Side-chain changes in a nanobody against a DUF3872 domain-containing protein

The site on this DUF3872 domain-containing protein poses a mixed chemical problem: aromatic and aliphatic side chains lie among acidic and basic ones, so a binder has to cover nonpolar surface while accommodating charges of both signs. All structures and binding effects described here are computed, not measured, and may be mistaken.

Target sequence: MKSKSTFIAFAILILFFGAQCQKEFTVPEELIGVWVTDDPKYVDHPFEIKKDTLIFEQGLGYFDFDVFPIVDLEKMDEDGNTLYIIHYLIRAGRKFEFSFYYTPTEGGVIRFKNQPEMKWTKKKS

Starting nanobody sequence: EVQLVESGGGLVQAGESLRLSCAASGSKIPIDASGWYRQPPGKQREGVAAITDSGRIIYAESVKGRFAISKANAKNTVYLQMNSLRPEDTAVYYCKVGTRDEDYWGQGTQVTVSS

Here is the predicted structure of the unmutated complex.
């Protein structure tokens, strides 16, 4: 009884094999750390970039550190500025982007693409 | 599979102290954040304290100065030292542990503070 079930089994194997292929990326060491700002609205809301995770602090009256897996990273030049885009997942599996400019002076400066006036610097250890 | 074992709850009088422990086992990847939440009788669950693997800490305003969160990385254990307990601190206390992949919740431990 050679049937469509055998074909489905082979298709499932191909899908599992393809789903196990992972993108190769490395979070640059210059980005790794805890990032802080002097802006009064965000002074108590640092974020952290690790080799494979982002950690944000929730704001809306909840104490929680949101831990998000990083699934891709892009680096581009934009008019002489370095732009990073970090792709991450929330627990529902939805993909989001975190986009920022990076300047290597003074141990590194991050400025969010959507709020470039706000300066983020790496917390000293 | 991460498993959480909570301990240290009980019945105490106002002004006394308790120390809660939450031991995580079975994680093959780092624990990035840990915390304590509580659910008072008839109320919604609320955050109490949280700590990251890098040592960043936050507290609920109502417990600041009375409670202290800490961790022992070698044991994958997070602690909540609760001093100067009040009847308002009566609640089921839950441990929460987060990895890059998933959040895990303990089953909860009862803390009852009598006046």
């Amino acid at each position: 009884m050679k049937s469509k079930s055998t074909f489905i089994a082979f298709a499932i194997l191909i899908l599992f094999f393809g789903a196990q292929c992972q993108k190769e990326f490395t979070v640059p060491e210059e980005l790794i750390g805890v990032w802080v700002t002097d802006d009064p609205k965000y002074v108590d809301h640092p974020f952290e970039i690790k080799k494979d995770t982002l950690i944000f602090e929730q704001g809306l009256g909840y104490f929680d550190f949101d831990v998000f897996p990083i699934v891709d990273l892009e680096k581009m030049d934009e008019d002489g500025n370095t732009l990073y885009i970090i792709h991450y997942l929330i627990r529902a599996g939805r993909k989001f982007e975190f986009s920022f400019y990076y300047t290597p002076t003074e141990g590194g400066v991050i400025r969010f693409k959507n709020q470039p006036e706000m300066k983020w610097t790496k917390k000293k250890s | 599979e991460v498993q959480l074992v909570e301990s240290g709850g009980g019945l105490v009088q106002a002004g006394e102290s308790l120390r809660l422990s939450c031991a995580a086992s079975g994680s093959k990847i780092p624990i990035d954040a840990s915390g304590w939440y509580r659910q008072p009788p008839g109320k919604q669950r609320e955050g109490v304290a949280a700590i990251t693997d890098s040592g960043r800490i936050i507290y609920a305003e109502s417990v600041k100065g009375r409670f202290a969160i800490s961790k022992a990385n070698a044991k994958n254990t997070v602690y909540l030292q609760m001093n100067s307990l009040r009847p308002e601190d009566t609640a089921v206390y839950y441990c929460k542990v987060g990895t890059r992949d998933e959040d895990y919740w303990g089953q909860g431990t009862q803390v009852t503070v009598s006046s």

Numbering runs sequentially along each chain and follows no antibody scheme. Each round alters the parent sequence, meaning the best design so far, and is compared with it. CDR1, CDR2 and CDR3 are the nanobody's binding loops.

Round 1 changes glutamate 102 to aspartate in CDR3, and predicted binding is improved. The glutamate only grazes target Arg91, whereas the aspartate hydrogen-bonds to it through its own backbone. A shorter side chain of the same charge may let the loop settle closer. The change is carried forward.

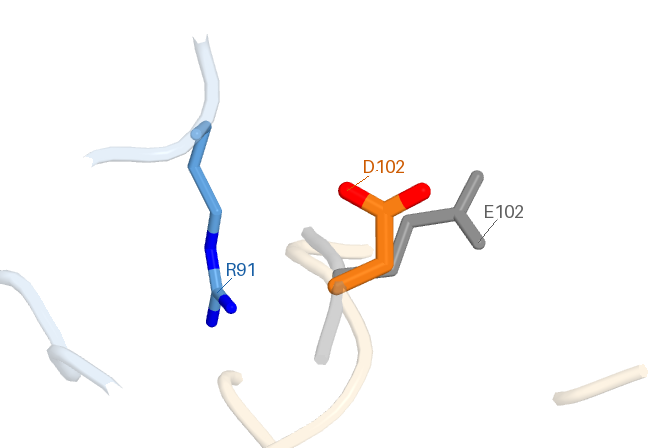
Glutamate 102 (old side chain, gray) to aspartate (new, orange), with target Arg91 (blue). Throughout, dashed lines are the polar contacts of just the one model drawn; the discussion ignores those that don't recur across predictions.

Round 2 changes serine 34 to isoleucine in CDR1, leaving predicted binding essentially unchanged. Both residues make only marginal contact with target Phe65, so the added hydrocarbon finds little to cover. Binder Lys96 loses its salt bridge to target Asp64 at no evident cost. Serine stays.

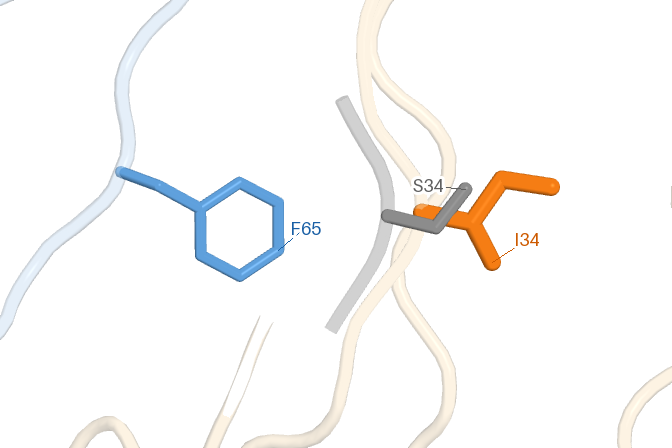
Serine 34 to isoleucine, beside target Phe65.

Round 3 combines glycine 35 to valine in CDR1 with arginine 100 to tyrosine in CDR3, and comes out far behind in the prediction. Gly35 scarcely reaches target Phe65, but Arg100 hydrogen-bonds to the backbones of target Asp52 and Ile70 and lies against Thr53 and Pro69. The variant cannot be placed reliably, and neither change can be blamed alone.

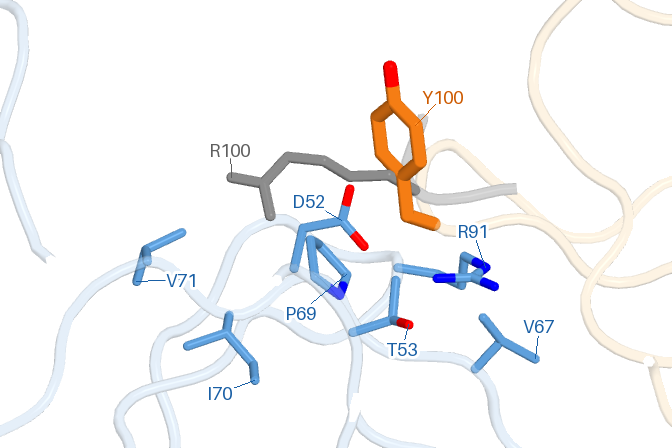
Arginine 100 to tyrosine, with target Asp52, Thr53, Pro69 and Ile70.

Round 4 changes aspartate 101 to phenylalanine, aspartate 102 to asparagine and aspartate 103 to glutamate, all in CDR3. Predicted binding is greatly reduced. Phe101 reaches target Pro69, but positions 102 and 103 disengage, giving up their hydrogen bond and salt bridge with target Arg91. The new nonpolar contact apparently cannot compensate.

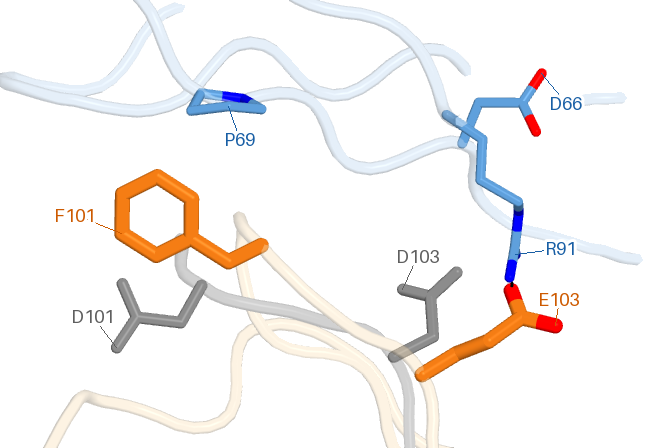
Aspartate 103 to glutamate and aspartate 101 to phenylalanine, with target Asp66, Pro69 and Arg91.

In round 5, alanine 50 to valine in CDR2 comes out behind in the prediction. Both side chains rest on target Phe63 and Phe65, but binder Lys96 loses its salt bridge to target Asp66, and binder Asp103 its packing against target Arg91. The extra bulk may nudge the nanobody out of position.

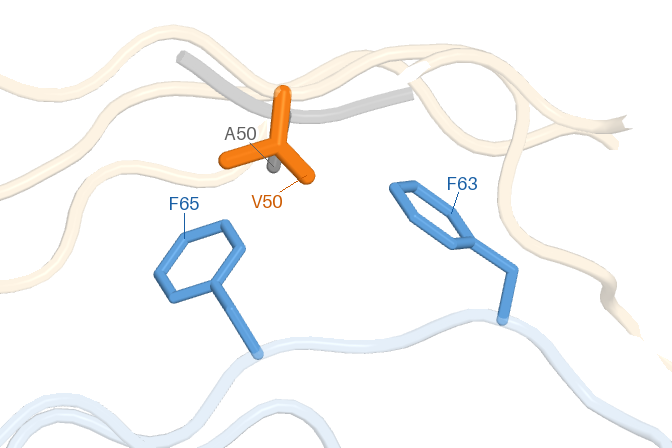
Alanine 50 to valine, with target Phe63 and Phe65.

Round 6 changes aspartate 53 to threonine in CDR2 and arginine 100 to threonine. Predicted binding is sharply reduced, and no dependable bound arrangement emerges. The pair removes both the acid that meets target Lys50 and the long side chain that bonds to the target backbone; either loss could matter.

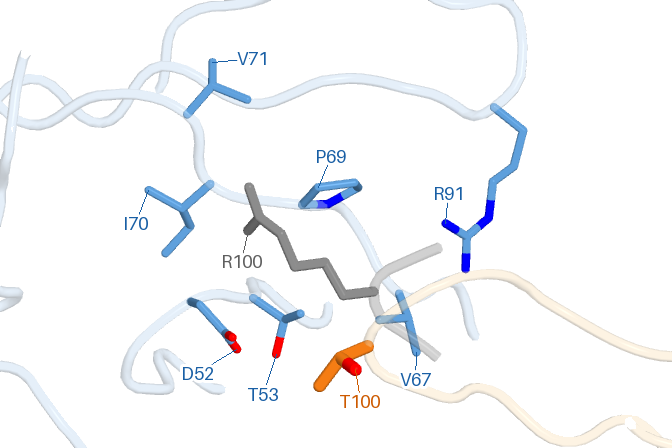
Arginine 100 to threonine, laid onto the parent's pose, with target Asp52, Pro69 and Ile70.

Round 7 changes aspartate 32 to arginine and serine 34 to valine in CDR1, and lysine 96 to tryptophan in CDR3. The variant falls far behind in the prediction, and its placement is uncertain. In the parent sequence, Asp32 pairs with target Lys50, and Lys96 with target Asp64 and Asp66. Reversing one charge and deleting the other plausibly spoils this match.

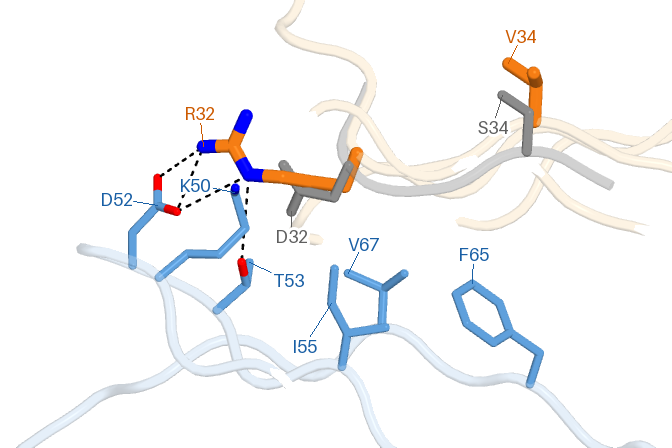
Aspartate 32 to arginine and serine 34 to valine, with target Lys50, Phe65 and Val67.

In round 8, serine 54 to histidine in CDR2 reduces predicted binding. Histidine preserves the hydrogen bond to target Glu48 and adds packing against target Glu48 and Lys50, so the contacts do not explain the decline.

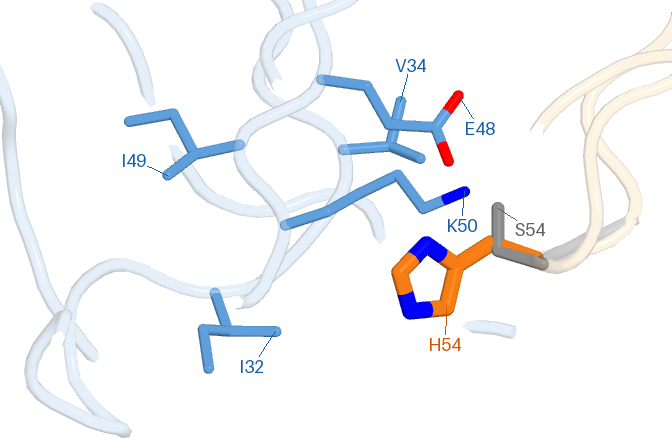
Serine 54 to histidine, with target Glu48 and Lys50.

Round 9 changes serine 34 to threonine, and predicted binding is about unchanged. Like serine and isoleucine, threonine merely brushes target Phe65, suggesting that this position contributes little. The parent sequence is retained.

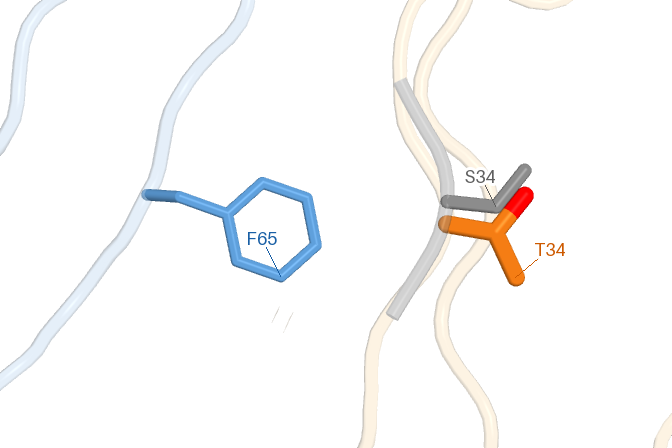
Serine 34 to threonine, beside target Phe65.

Round 10 changes alanine 50 to threonine and tyrosine 59 to phenylalanine in CDR2, along with aspartate 103 to glutamate. Predicted binding is much reduced. Position 50 loses contact with target Phe63, while position 59 remains peripheral. Glu103 stays near the like charge of target Asp66 but forfeits the salt bridge to target Arg91, hinting that the acid's length matters.

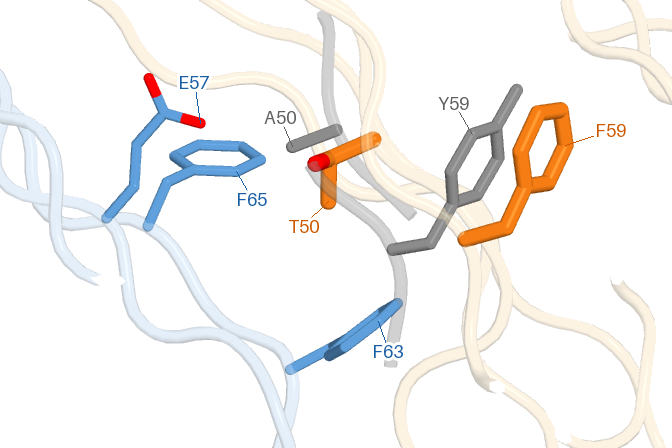
Alanine 50 to threonine and tyrosine 59 to phenylalanine, with target Glu57, Phe63 and Phe65.

Round 11 changes only aspartate 103 to phenylalanine and comes out far behind in the prediction, without a trustworthy model of the complex. A phenyl ring cannot reproduce the aspartate's salt bridge to target Arg91. This isolates position 103 and suggests that the ion pair anchors CDR3.

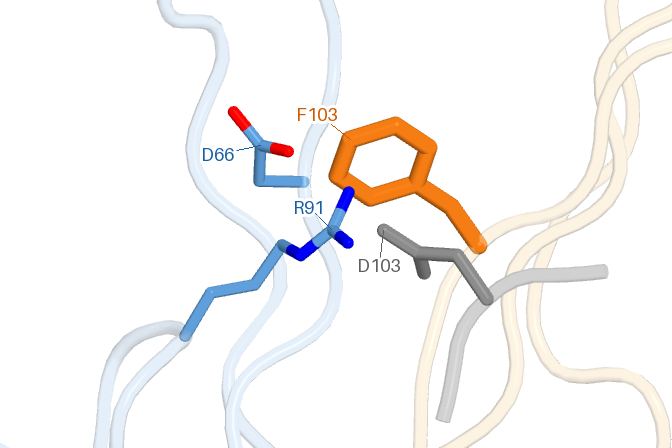
Aspartate 103 to phenylalanine, with target Asp66 and Arg91.

Round 12 changes aspartate 32 to glutamate and alanine 33 to valine in CDR1, and the pair comes out ahead in the prediction. Glu32 keeps the salt bridge to target Lys50 but drops a hydrogen bond to target Thr53. Val33 touches target Val67 as well as Phe65, and binder Thr52 and Arg56 also settle against that phenylalanine. Fuller nonpolar coverage may explain the gain. Both changes are kept.

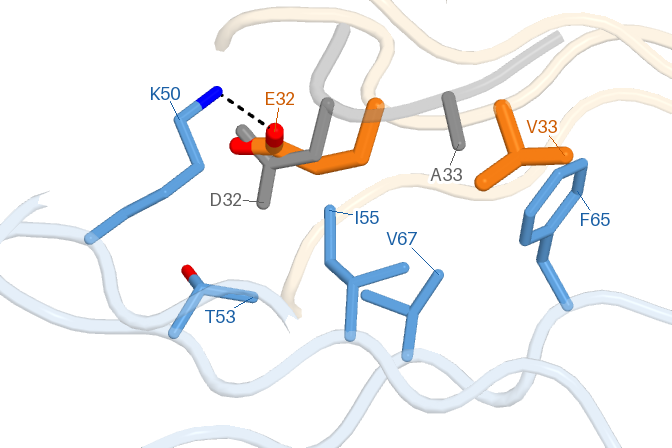
Aspartate 32 to glutamate and alanine 33 to valine, with target Lys50, Phe65 and Val67.

Round 13 changes threonine 99 to isoleucine in CDR3, and predicted binding is greatly reduced. The threonine's backbone hydrogen-bonds to target Arg91, whereas isoleucine holds no consistent contact. Because the lost bond involves the main chain, the side chain probably acts through loop shape.

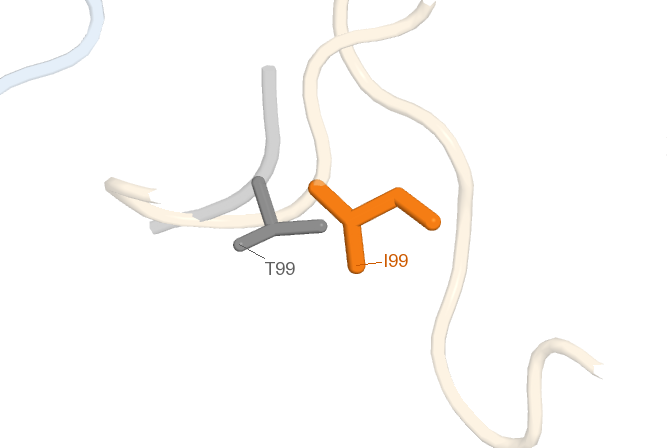
Threonine 99 to isoleucine, with no target residue near enough to draw.

Round 14 changes isoleucine 57 to lysine in CDR2, arginine 100 to lysine and aspartate 101 to glycine. It lands far behind in the prediction, with no reliable binding geometry. Positions 57 and 101 hardly meet the target in the parent sequence. Lysine may not reproduce arginine's hydrogen bonds, or glycine may loosen CDR3, but these effects cannot be separated.

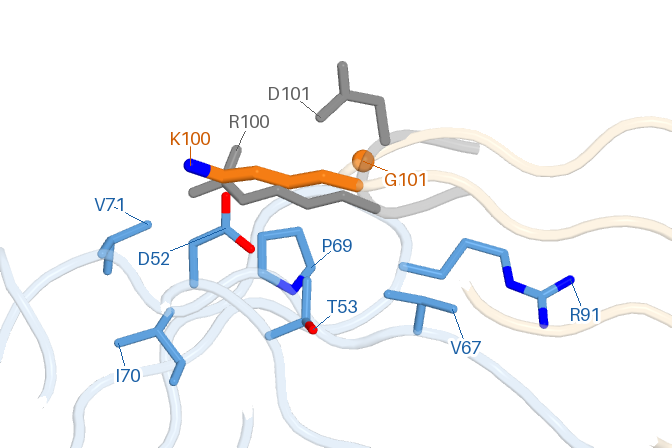
Arginine 100 to lysine and aspartate 101 to glycine, with target Asp52, Ile70 and Arg91.

Round 15 changes valine 33 to tryptophan, arginine 100 to isoleucine and aspartate 103 to tyrosine. Predicted binding is strongly reduced. Trp33 contacts target Asp64 and Phe65 but leaves Val67, Ile100 retains only target Pro69, and Tyr103 hydrogen-bonds to target Gln58, Arg91 and the Phe65 backbone. These contacts seem a poor exchange for the lost salt bridges to target Asp52 and Arg91.

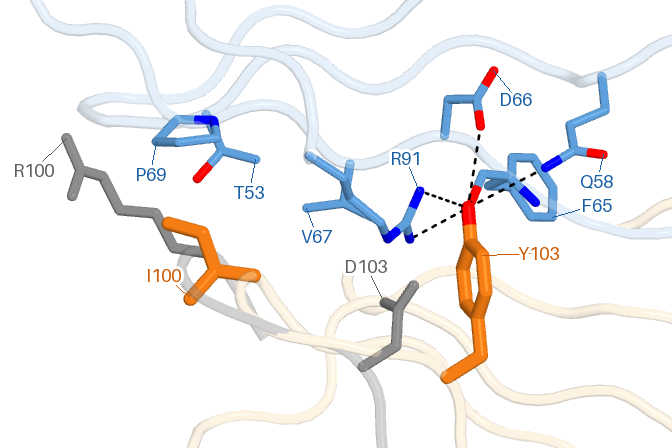
Arginine 100 to isoleucine and aspartate 103 to tyrosine, with target Gln58, Pro69 and Arg91.

In round 16, glycine 98 to methionine in CDR3 improves predicted binding. Glycine only skims target Arg91, while methionine lays a flexible nonpolar chain on target Val67. That contact appears to outweigh the loss of binder Arg100's hydrogen bonds to the target backbone and of binder Val33's contact with the same valine. Met98 joins the parent sequence.

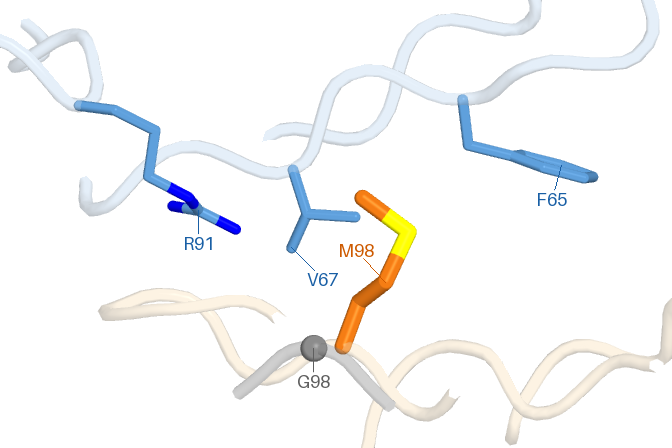
Glycine 98 to methionine, with target Phe65, Val67 and Arg91.

Round 17 changes alanine 50 to tryptophan, arginine 100 to tyrosine and aspartate 102 to tryptophan, and comes out far behind in the prediction. Trp50 still meets target Phe63 and Phe65, and Trp102 makes little contact. Tyr100 lies on target Phe68 and Pro69, without arginine's links to target Asp52 and Arg91. Crowding and lost polar contacts could both contribute.

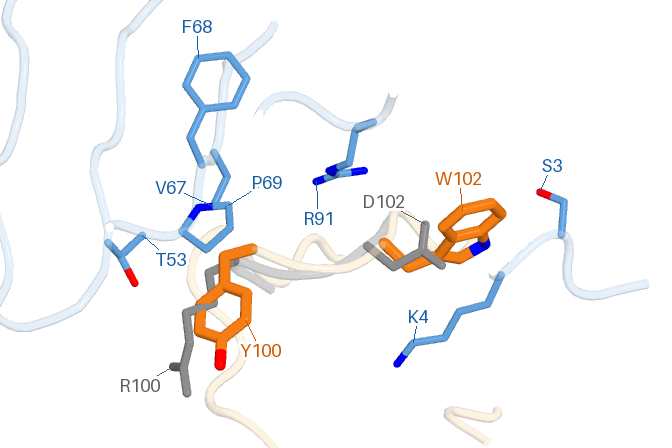
Arginine 100 to tyrosine and aspartate 102 to tryptophan, with target Phe68, Pro69 and Arg91.

Round 18 changes methionine 98 to phenylalanine and arginine 100 to serine, with predicted binding roughly unchanged. Position 98 moves from target Val67 to Phe65, and Ser100 keeps only target Pro69. Arginine is therefore not indispensable in this setting, although the phenylalanine may be offsetting its loss. Neither change is adopted.

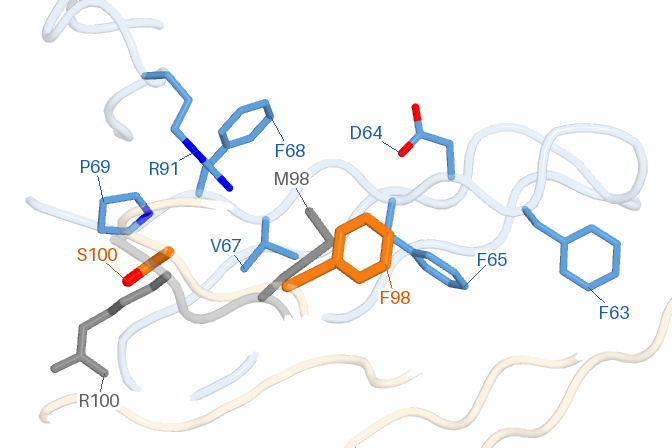
Arginine 100 to serine and methionine 98 to phenylalanine, with target Phe65, Val67 and Pro69.

Round 19 changes glutamate 32 to leucine in CDR1, and arginine 56 to lysine and isoleucine 58 to asparagine in CDR2. The variant comes out ahead in the prediction. Leu32 still lies against target Lys50 and Thr53, shedding both the salt bridge and a like-charge approach to target Asp52. Lys56 keeps the ion pair with target Glu57 and adds a hydrogen bond to the target's Asp44 backbone. Asn58 stays on target Phe63 and Phe65 and bonds to the former's backbone. Less repulsion and new hydrogen bonds may both help, and all three changes are kept.

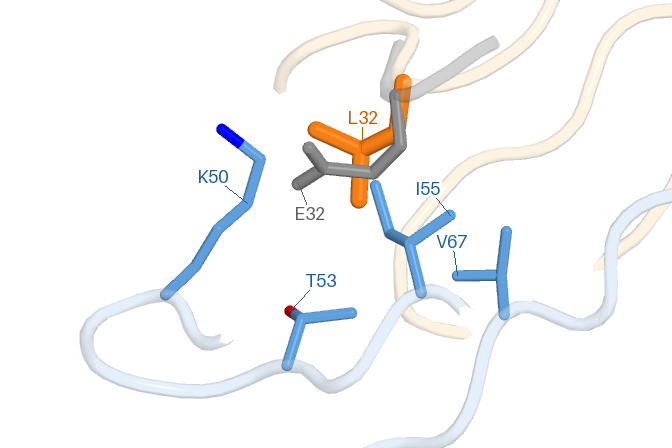
Glutamate 32 to leucine, with target Lys50, Thr53, Ile55 and Val67.

This last variant is the best overall, far ahead of the start in the prediction. It carries Leu32, Val33, Lys56, Asn58, Met98 and Asp102, and its interface is modelled with confidence.

Final nanobody sequence: EVQLVESGGGLVQAGESLRLSCAASGSKIPILVSGWYRQPPGKQREGVAAITDSGKINYAESVKGRFAISKANAKNTVYLQMNSLRPEDTAVYYCKVMTRDDDYWGQGTQVTVSS

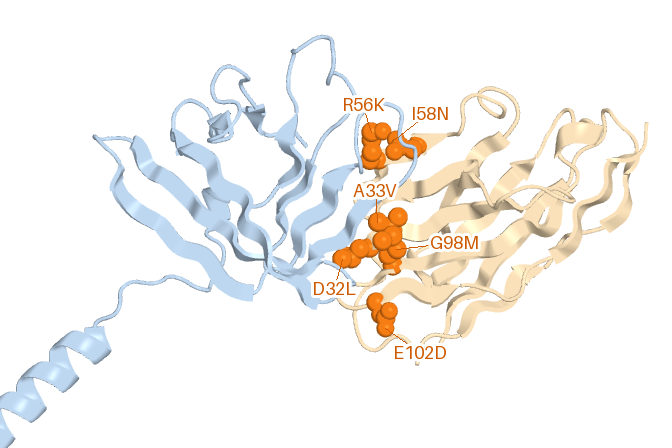
The final complex, with the target pale blue, the binder pale orange and side chains that differ from the start as orange spheres.

The predictions favor a binder that covers target Phe63, Phe65 and Val67 with well-fitted side chains: valine at 33, the framework tyrosine at 37, a small alanine at 50 and methionine at 98. Around this patch, the favored design sets Asp53 against target Lys50, Ser54 against target Glu48 and Lys56 against target Glu57, with Asn58 bonding to the target backbone. Binder position 32 need not be charged, at least alongside Lys56 and Asn58.

In CDR3, the predictions favor holding target Arg91 with a short acid at 103 and the backbones of Thr99 and Asp102. Arginine is the safer choice at 100, although it is never replaced alone and serine is tolerated with Phe98. The changes to avoid are added bulk at 50, histidine at 54, isoleucine at 99 and, most consistently, the loss of aspartate at 103.